The problem here is to hold on to a surface that is partly greasy and partly charged. The target is an indole-3-acetic acid-amido synthetase of the GH3.10-like type, from a flowering plant, and the sequence may be one domain of it. Enzymes of the GH3 family attach amino acids to small plant hormones.

Target sequence: MAGLYRYRLGDVVEVAGFHNGTPKLNFICRRKLILTVNIDKNTEKDLQLVVERGSQLLSKYRAELVDFTSCADVVHQPGHYIIYWEIKGDVEERVLGECCREMDASFVDHGYVVSRRTNSIGPLELCIVERGTFKKILDHFIGNGAALSQFKTPRCTSNHMLLTILNVCTIKRFRSTAYS

The binder is a 94-residue minibinder.

Starting binder sequence: DDEEFKNNASFLIDLIIERIRKETSDKKVLKKAKKLLEEAFSLIPSSKNFTATLEEKDSKDGIKFIIKLTIYDDNGNIIMIIIIIIIIKKKKKQ

Predicted structure:
Amino acid sequence: MAGLYRYRLGDVVEVAGFHNGTPKLNFICRRKLILTVNIDKNTEKDLQLVVERGSQLLSKYRAELVDFTSCADVVHQPGHYIIYWEIKGDVEERVLGECCREMDASFVDHGYVVSRRTNSIGPLELCIVERGTFKKILDHFIGNGAALSQFKTPRCTSNHMLLTILNVCTIKRFRSTAYS
Amino acid sequence: DDEEFKNNASFLIDLIIERIRKETSDKKVLKKAKKLLEEAFSLIPSSKNFTATLEEKDSKDGIKFIIKLTIYDDNGNIIMIIIIIIIIKKKKKQ
Repeated sequence: MAGLYRYRLGDVVEVAGFHNGTPKLNFICRRKLILTVNIDKNTEKDLQLVVERGSQLLSKYRAELVDFTSCADVVHQPGHYIIYWEIKGDVEERVLGECCREMDASFVDHGYVVSRRTNSIGPLELCIVERGTFKKILDHFIGNGAALSQFKTPRCTSNHMLLTILNVCTIKRFRSTAYS
Repeated sequence: DDEEFKNNASFLIDLIIERIRKETSDKKVLKKAKKLLEEAFSLIPSSKNFTATLEEKDSKDGIKFIIKLTIYDDNGNIIMIIIIIIIIKKKKKQ
């Protein structure tokens, strides 16, 4: 949350290891973060607007979004977007389902809309991770020698270990009912 | 990197154990669960990518934790799936 506007020039980076005490960084997205399954193209800005729309529902229930990241699942067919949320506060599953639906309906990219209508992209998946998950991820990568002050969880990732950690930490899953 | 693999595996095991710890404080159960997870993770070749998922289900006998480890070759093909099922029984009063 406080780091929501911590701003890098559109690049998403992941810590890949260390060289002489300096972290090696993999560029996942060189210029703009792009979520894509087929013909859709959604940038980090598109994603942030979508997440802002969905997370607004949380404030009505005395809850808030702590942090998030995302990926595209292109292994299973049809492919779909996955958004991982850490939230503060207790929220009914009905409300979280509505957040998932609202986010899915908020993507305005034409390729996404057409693909959802034709089921070429499956329903958005919202994964709720345990409280403290993003801090544990950060601490883990720092413990592996990542630079303390510079690491930030990316808004979109294809990093295999990061996604595995997020999936292990997931306690609830929702699939969107938008476009149904 | 063998050390990075071991650190990541240990971290994942600890995350799973903390989830199970929310359902039981029995040290013998937690030690056994951790040992089973360590044995399962030791089957993963350190040179291969893997994914892990954890599913928690309520059942009539307690809470079931299903851990699925999927191991991939260098081309992204699945070469092994390891499933660990841990059931934490609710204490039955006589």

The site is mostly helical. M161, L163, I165 and V168 of the target offer oily surface, which rewards close-fitting nonpolar side chains. Around them sit H140 and H160, which can both hydrogen-bond and stack, along with the positive K136 and the negative E130. A binder has to cover the oil without leaving the polar groups unsatisfied.

The starting binder meets this surface with its first helix and first strand. On the helix, F11, L12 and L15 cover nonpolar ground, N8 hydrogen-bonds to the target's H140, and R19 and K22 sit near E130. On the strand, N49, F50 and L54 make further contacts.

Each variant below carries one or two swaps and is compared with the working design, the best version so far. All structures and binding outcomes here are computed, not measured in a laboratory.

## Variant 1: D1S

The swap is D1S, in the loop at the start of the binder. It seems not to matter for predicted binding, and the working design stays as it was.

Neither D1 nor S1 makes a lasting contact with the target. The swap removes a negative charge, but probably too far from the interface to count. The model also loses a backbone hydrogen bond from the binder's F50 to the target's H160, with no visible penalty.

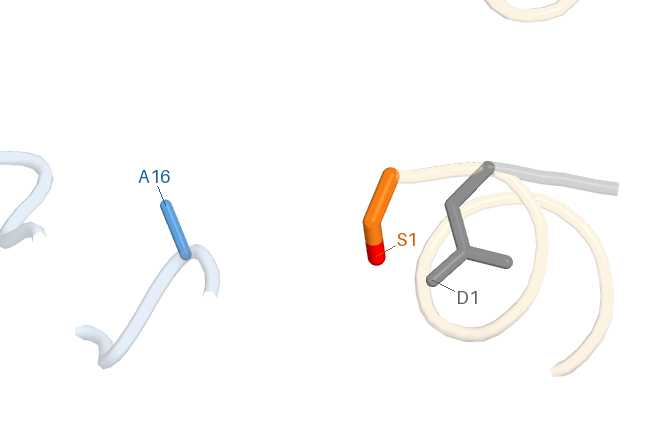
Close-up of D1S, with the old side chain in gray, the new one in orange and the target's A16 in blue. In every panel, a dashed line is a polar contact in that particular model; only those that persist from model to model count as bonds in the text.

## Variant 2: R19K

The swap is R19K, on helix 1. Predicted binding of this binder to the target, given R19K, drops sharply, so R19 stays.

In the working design, R19 lies against the target's E130, and its side chain hydrogen-bonds to the backbone of V168 and T170. Lysine keeps the positive charge but has fewer groups for hydrogen bonding, which may be the weakness. The model gives no trustworthy placement for this variant, so K19's own contacts can't be read.

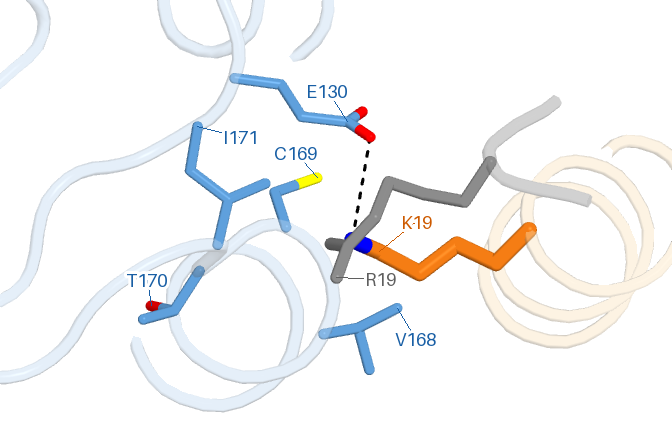
Close-up of R19K, with the target's E130, V168, C169, T170 and I171.

## Variant 3: N8Q with T70N

Two swaps come together: N8Q on helix 1 and T70N on strand 2. The variant, modelled in complex with the target, is seemingly a much weaker binder, and neither swap is kept.

N8 hydrogen-bonds to the target's H140 and rests on M161, while T70 has no lasting contact. Glutamine carries the same amide as asparagine on a longer chain, so it may not fit the same space. The new complex is too uncertain to show where Q8 goes, and this variant can't divide the blame between its swaps.

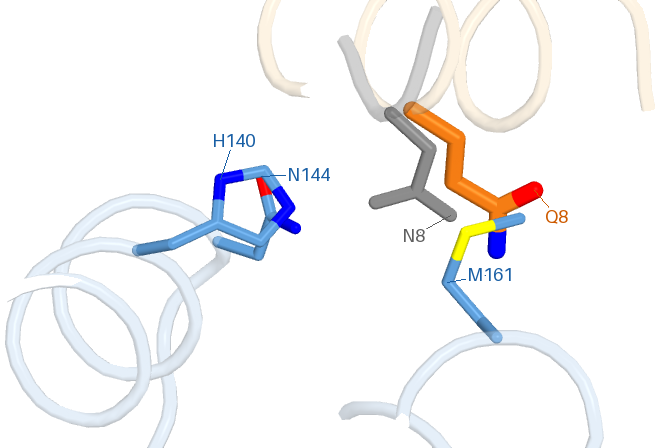
Close-up of N8Q, with the variant laid onto the earlier design's pose and the target's H140, N144 and M161 drawn.

## Variant 4: E56R

The swap is E56R, on strand 1. It seems to enhance predicted affinity, and the working design now carries R56.

The contacts don't explain this gain, since neither E56 nor R56 has a lasting partner on the target. The swap turns a negative charge into a positive one, which could act at a distance or within the binder itself, but nothing in the modelled interface settles the matter.

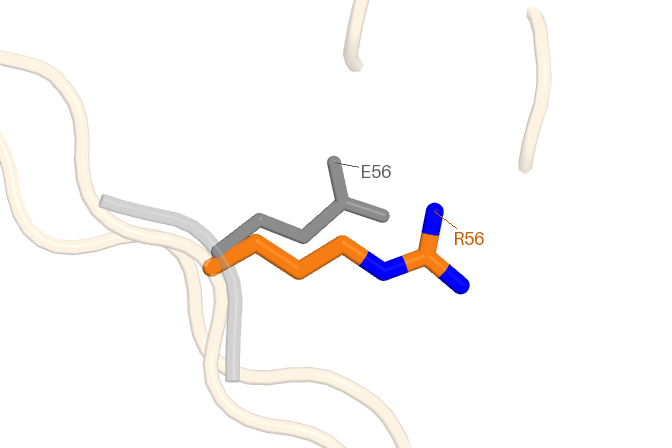
Close-up of E56R, where no target residue is close enough to be drawn.

## Variant 5: N8Q with T51I

N8Q on helix 1 is paired with T51I on strand 1. The combined change hurts predicted binding, and both positions revert.

Q8 still rests on the target's M161 but loses the hydrogen bond to H140. At position 51, threonine only grazes T164, whereas isoleucine lies against H160. Nearby, F11 trades K136 for M161, L15 trades C169 for I165, L12 leaves V168, and A52 gains a backbone hydrogen bond to T164. The lost polar contact at position 8 is one plausible cost, though the pair can't prove it.

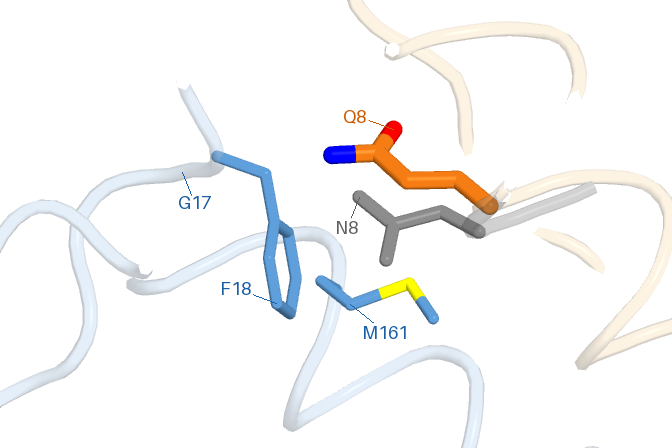
Close-up of N8Q, with the old binder laid onto the new pose and the target's G17, F18 and M161 drawn.

## Variant 6: T51I with M80R

T51I on strand 1 is now paired with M80R on strand 3. With both in place, the binder is predicted to outperform the previous working design, and both swaps are carried forward.

I51 settles against the target's H160 and L163, where T51 only grazed T164. A larger nonpolar side chain plausibly suits this spot. L15 now reaches K136 and I165 instead of C169, and A52's backbone hydrogen-bonds to T164, while F11 leaves K136 and L12 leaves V168. R80 touches nothing on the target, but its share of the gain can't be ruled out.

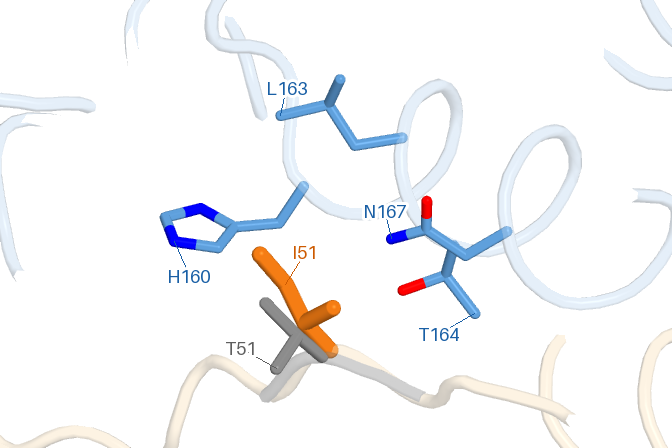
Close-up of T51I, with the old binder laid onto the new pose and the target's H160, L163, T164 and N167 drawn.

## Variant 7: N8Q

N8Q on helix 1 is now tried alone. It seems to hurt predicted binding, and N8 stays.

This variant isolates the swap. Q8 keeps its contact with the target's M161 but again loses the hydrogen bond to H140, and the binder's Y72 no longer rests on H160. The amide is the same, so the extra length is the likely problem.

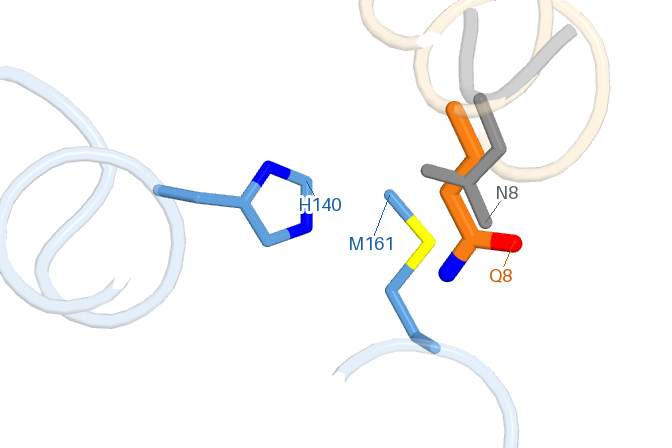
Close-up of N8Q, with the target's H140 and M161.

## Variant 8: R19K

R19K on helix 1 returns, now in the improved working design. Predicted binding again drops by a large margin, and R19 is retained.

This time the contacts can be read. K19 keeps the salt bridge to the target's E130 and lies against V168 and C169, but the hydrogen bonds to the backbone of V168 and T170 are gone. The binder also shifts on the surface, bringing L15 onto C169. Positive charge alone seems not to be enough here; arginine's additional hydrogen bonding probably matters.

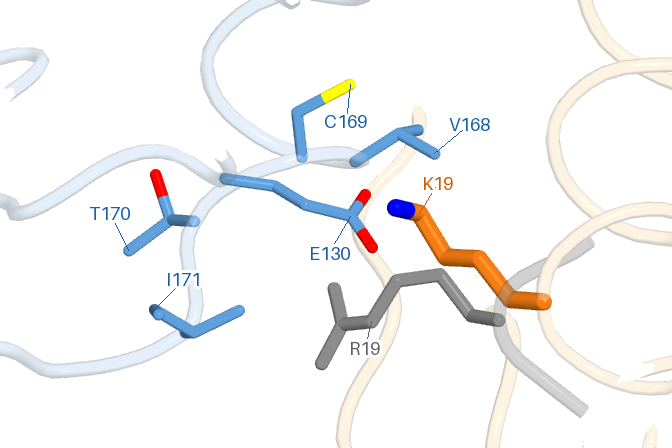
Close-up of R19K, with the target's E130, V168, C169, T170 and I171.

## Variant 9: E39K with N49S

The swaps are E39K on helix 2 and N49S on strand 1. The variant, modelled in complex with the target, is seemingly a stronger binder, and the working design takes on both.

N49 rests on the target's H160; S49 does too, and adds a hydrogen bond to it. A small polar side chain may therefore suit this spot. A52 gains a backbone hydrogen bond to N167, while E18 loses its salt bridge with K136. Residue 39 has no lasting contact in either form, so its contribution stays open.

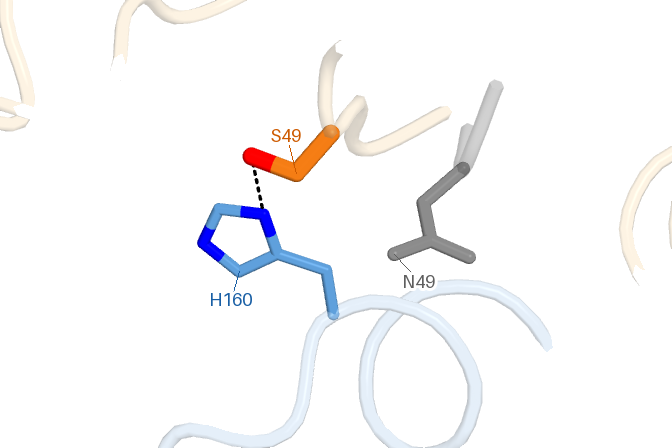
Close-up of N49S, with the target's H160.

## Variant 10: N8H with F50Y

The swaps are N8H on helix 1 and F50Y on strand 1. Together they seem to diminish predicted affinity severely, and the working design keeps N8 and F50.

H8 retains the hydrogen bond to the target's H140 and the contact with M161, so its own contacts don't explain the loss. Its ring is bulkier than asparagine's side chain, which may disturb the neighbors: F11 moves from M161 to K136, L15 from K136 to C169, and A52 loses its backbone hydrogen bond to N167. Y50, like F50, makes only glancing contact. The pair leaves the blame undivided.

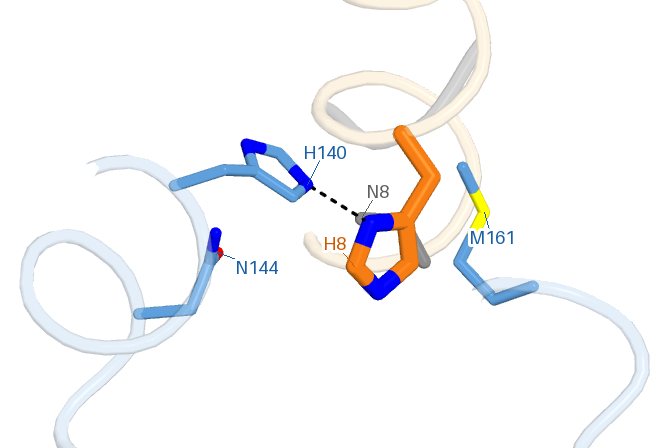
Close-up of N8H, with the target's H140, N144 and M161.

## Variant 11: L15I with R19M

L15I and R19M both fall on helix 1. The double change greatly hurts predicted binding, and both residues revert.

L15 covers the target's K136 and I165, while R19 bridges to E130 and hydrogen-bonds to the backbone of V168 and T170. Methionine has no charge and can't replace those polar links, a likely part of the cost. No reliable complex emerges, and the effect of L15I can't be separated.

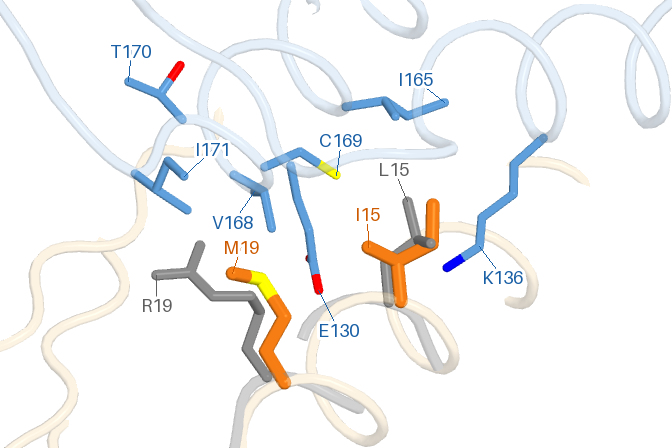
Close-up of R19M and L15I, with the target's E130, K136, I165, V168, C169, T170 and I171.

## Variant 12: S42A with A52V

The swaps are S42A on helix 2 and A52V on strand 1. With both in place, the binder is predicted to underperform the working design, which stays unchanged.

A52 hydrogen-bonds through its backbone to the target's T164 and N167. V52 keeps only the T164 bond, though its larger side chain gains contact with T164 and V168. That added bulk may disturb the strand's fit. Residue 42 has no lasting contact before or after, but it changed too, so the cause is uncertain.

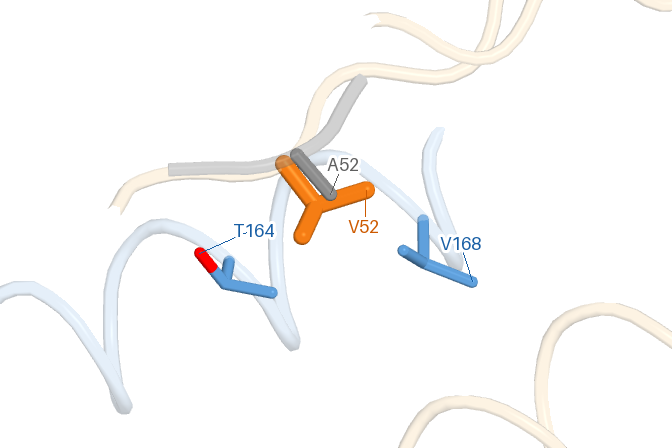
Close-up of A52V, with the target's T164 and V168.

## Variant 13: F50Y with L54I

F50Y and L54I both lie on strand 1. The pair seems not to matter for predicted binding, and the working design keeps F50 and L54.

Y50 grazes the target's H160 and T164 just as F50 does, and I54 covers V168 as L54 does. Leucine and isoleucine are equal in size and both nonpolar, which fits the level result. E18 regains its salt bridge with K136, without a visible benefit.

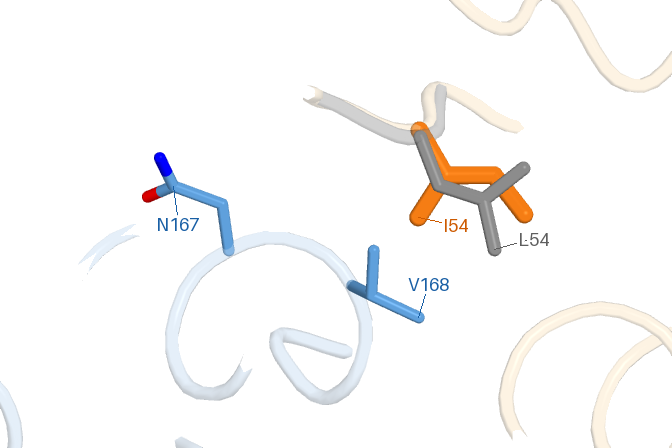
Close-up of L54I, with the target's N167 and V168.

## Variant 14: F11M with L15Q

F11M and L15Q both alter helix 1. Predicted binding, given the two swaps, drops heavily, and both are dropped.

F11 covers the target's H140, M161 and I165, and L15 covers K136 and I165. The variant removes an aromatic ring at one position and puts a polar amide against partly oily surface at the other. Either could be costly, but the model finds no dependable placement and can't separate them.

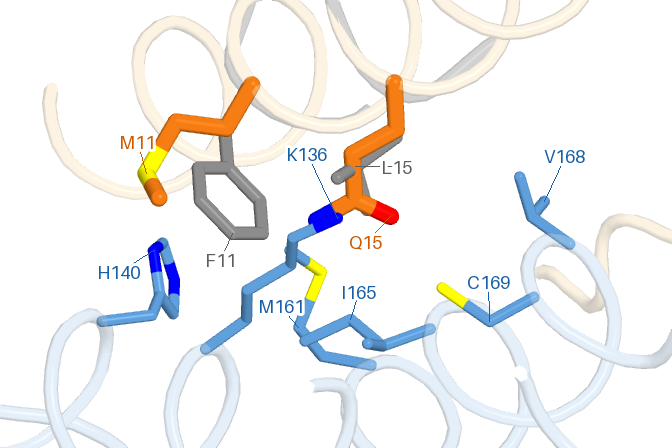
Close-up of F11M and L15Q, with the variant laid onto the earlier design's pose and the target's K136, H140, M161, I165, V168 and C169 drawn.

## Variant 15: L12Y with I51H

The swaps are L12Y on helix 1 and I51H on strand 1. The variant, modelled in complex with the target, is seemingly a far weaker binder, so L12 and I51 remain.

L12 fits against the target's M161, T164 and I165; tyrosine is much larger and may not fit there. I51 lies on H160, where histidine would replace a nonpolar surface with a polar one. The new placement is unreliable, and the two effects remain tangled.

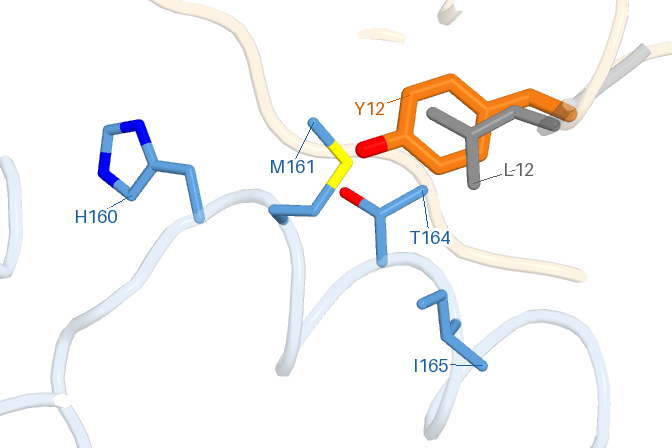
Close-up of L12Y, with the target's H160, M161, T164 and I165.

## Variant 16: L12I

The swap is L12I, on helix 1. It seems to enhance predicted affinity, and I12 joins the working design.

I12 touches the same target residues as L12: M161, T164 and I165. It is equally large and nonpolar but branches differently, which may improve the fit. E18 also regains its salt bridge with K136, yet that bridge returned in the F50Y and L54I variant without any gain, so it is a doubtful explanation.

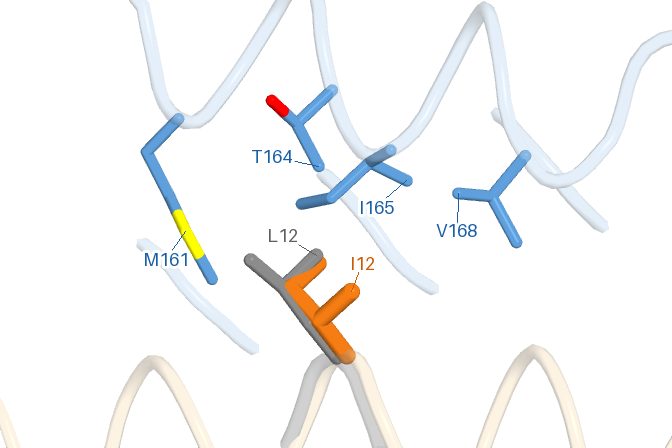
Close-up of L12I, with the target's M161, T164, I165 and V168.

## The best design and its lessons

The overall best design is this last version, carrying L12I, E39K, N49S, T51I, E56R and M80R. It is predicted to bind far better than the starting binder.

Final binder sequence: DDEEFKNNASFIIDLIIERIRKETSDKKVLKKAKKLLEKAFSLIPSSKSFIATLERKDSKDGIKFIIKLTIYDDNGNIIRIIIIIIIIKKKKKQ

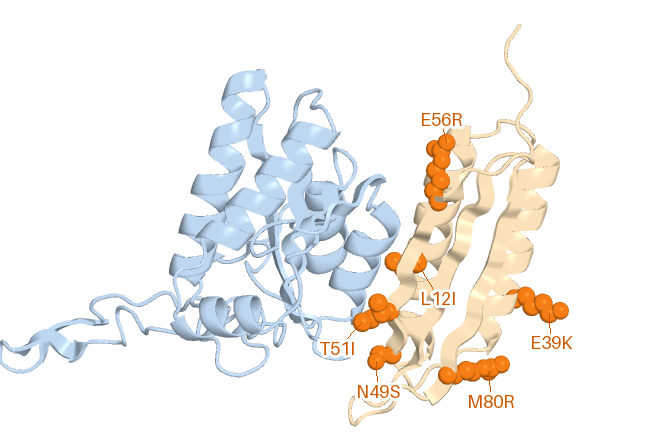
The whole final complex, with the target in pale blue, the binder in pale orange, and the side chains that differ from the start as orange spheres.

The predictions favor a first helix that combines a nonpolar face with a precise polar anchor. Position 19 wants arginine: its salt bridge to the target's E130 and its hydrogen bonds to the backbone of V168 and T170 belong together, and lysine, which keeps only the charge, fares far worse each time. K22 adds a second salt bridge to E130, though no swap tests it.

Position 12 favors isoleucine over leucine against M161, T164 and I165. Tyrosine there is risky, although it was tried only alongside I51H. F11 and L15 cover neighboring oily surface, and changes to them appear only in pairs that fail badly, so keeping both is the cautious choice.

Position 8 favors the short asparagine. Glutamine hurts even on its own, and histidine appears in a failing pair. In the final model N8 rests on M161 without a clear hydrogen bond to H140, so that bond may not be the whole story.

On the first strand, the predictions favor a small polar serine at 49 and a nonpolar isoleucine at 51, both meeting H160, though each arrived with a second swap. Alanine at 52 looks safer than valine, with the same caution. Position 54 needs a nonpolar side chain over V168, and leucine and isoleucine appear interchangeable.

Away from the contacts, E56R helps for reasons the model doesn't show, while E39K and M80R came with improvements they may or may not have caused. All three add positive charge, but that is a pattern to test, not a rule. The clearest things to avoid are losing arginine at 19 and lengthening the side chain at 8.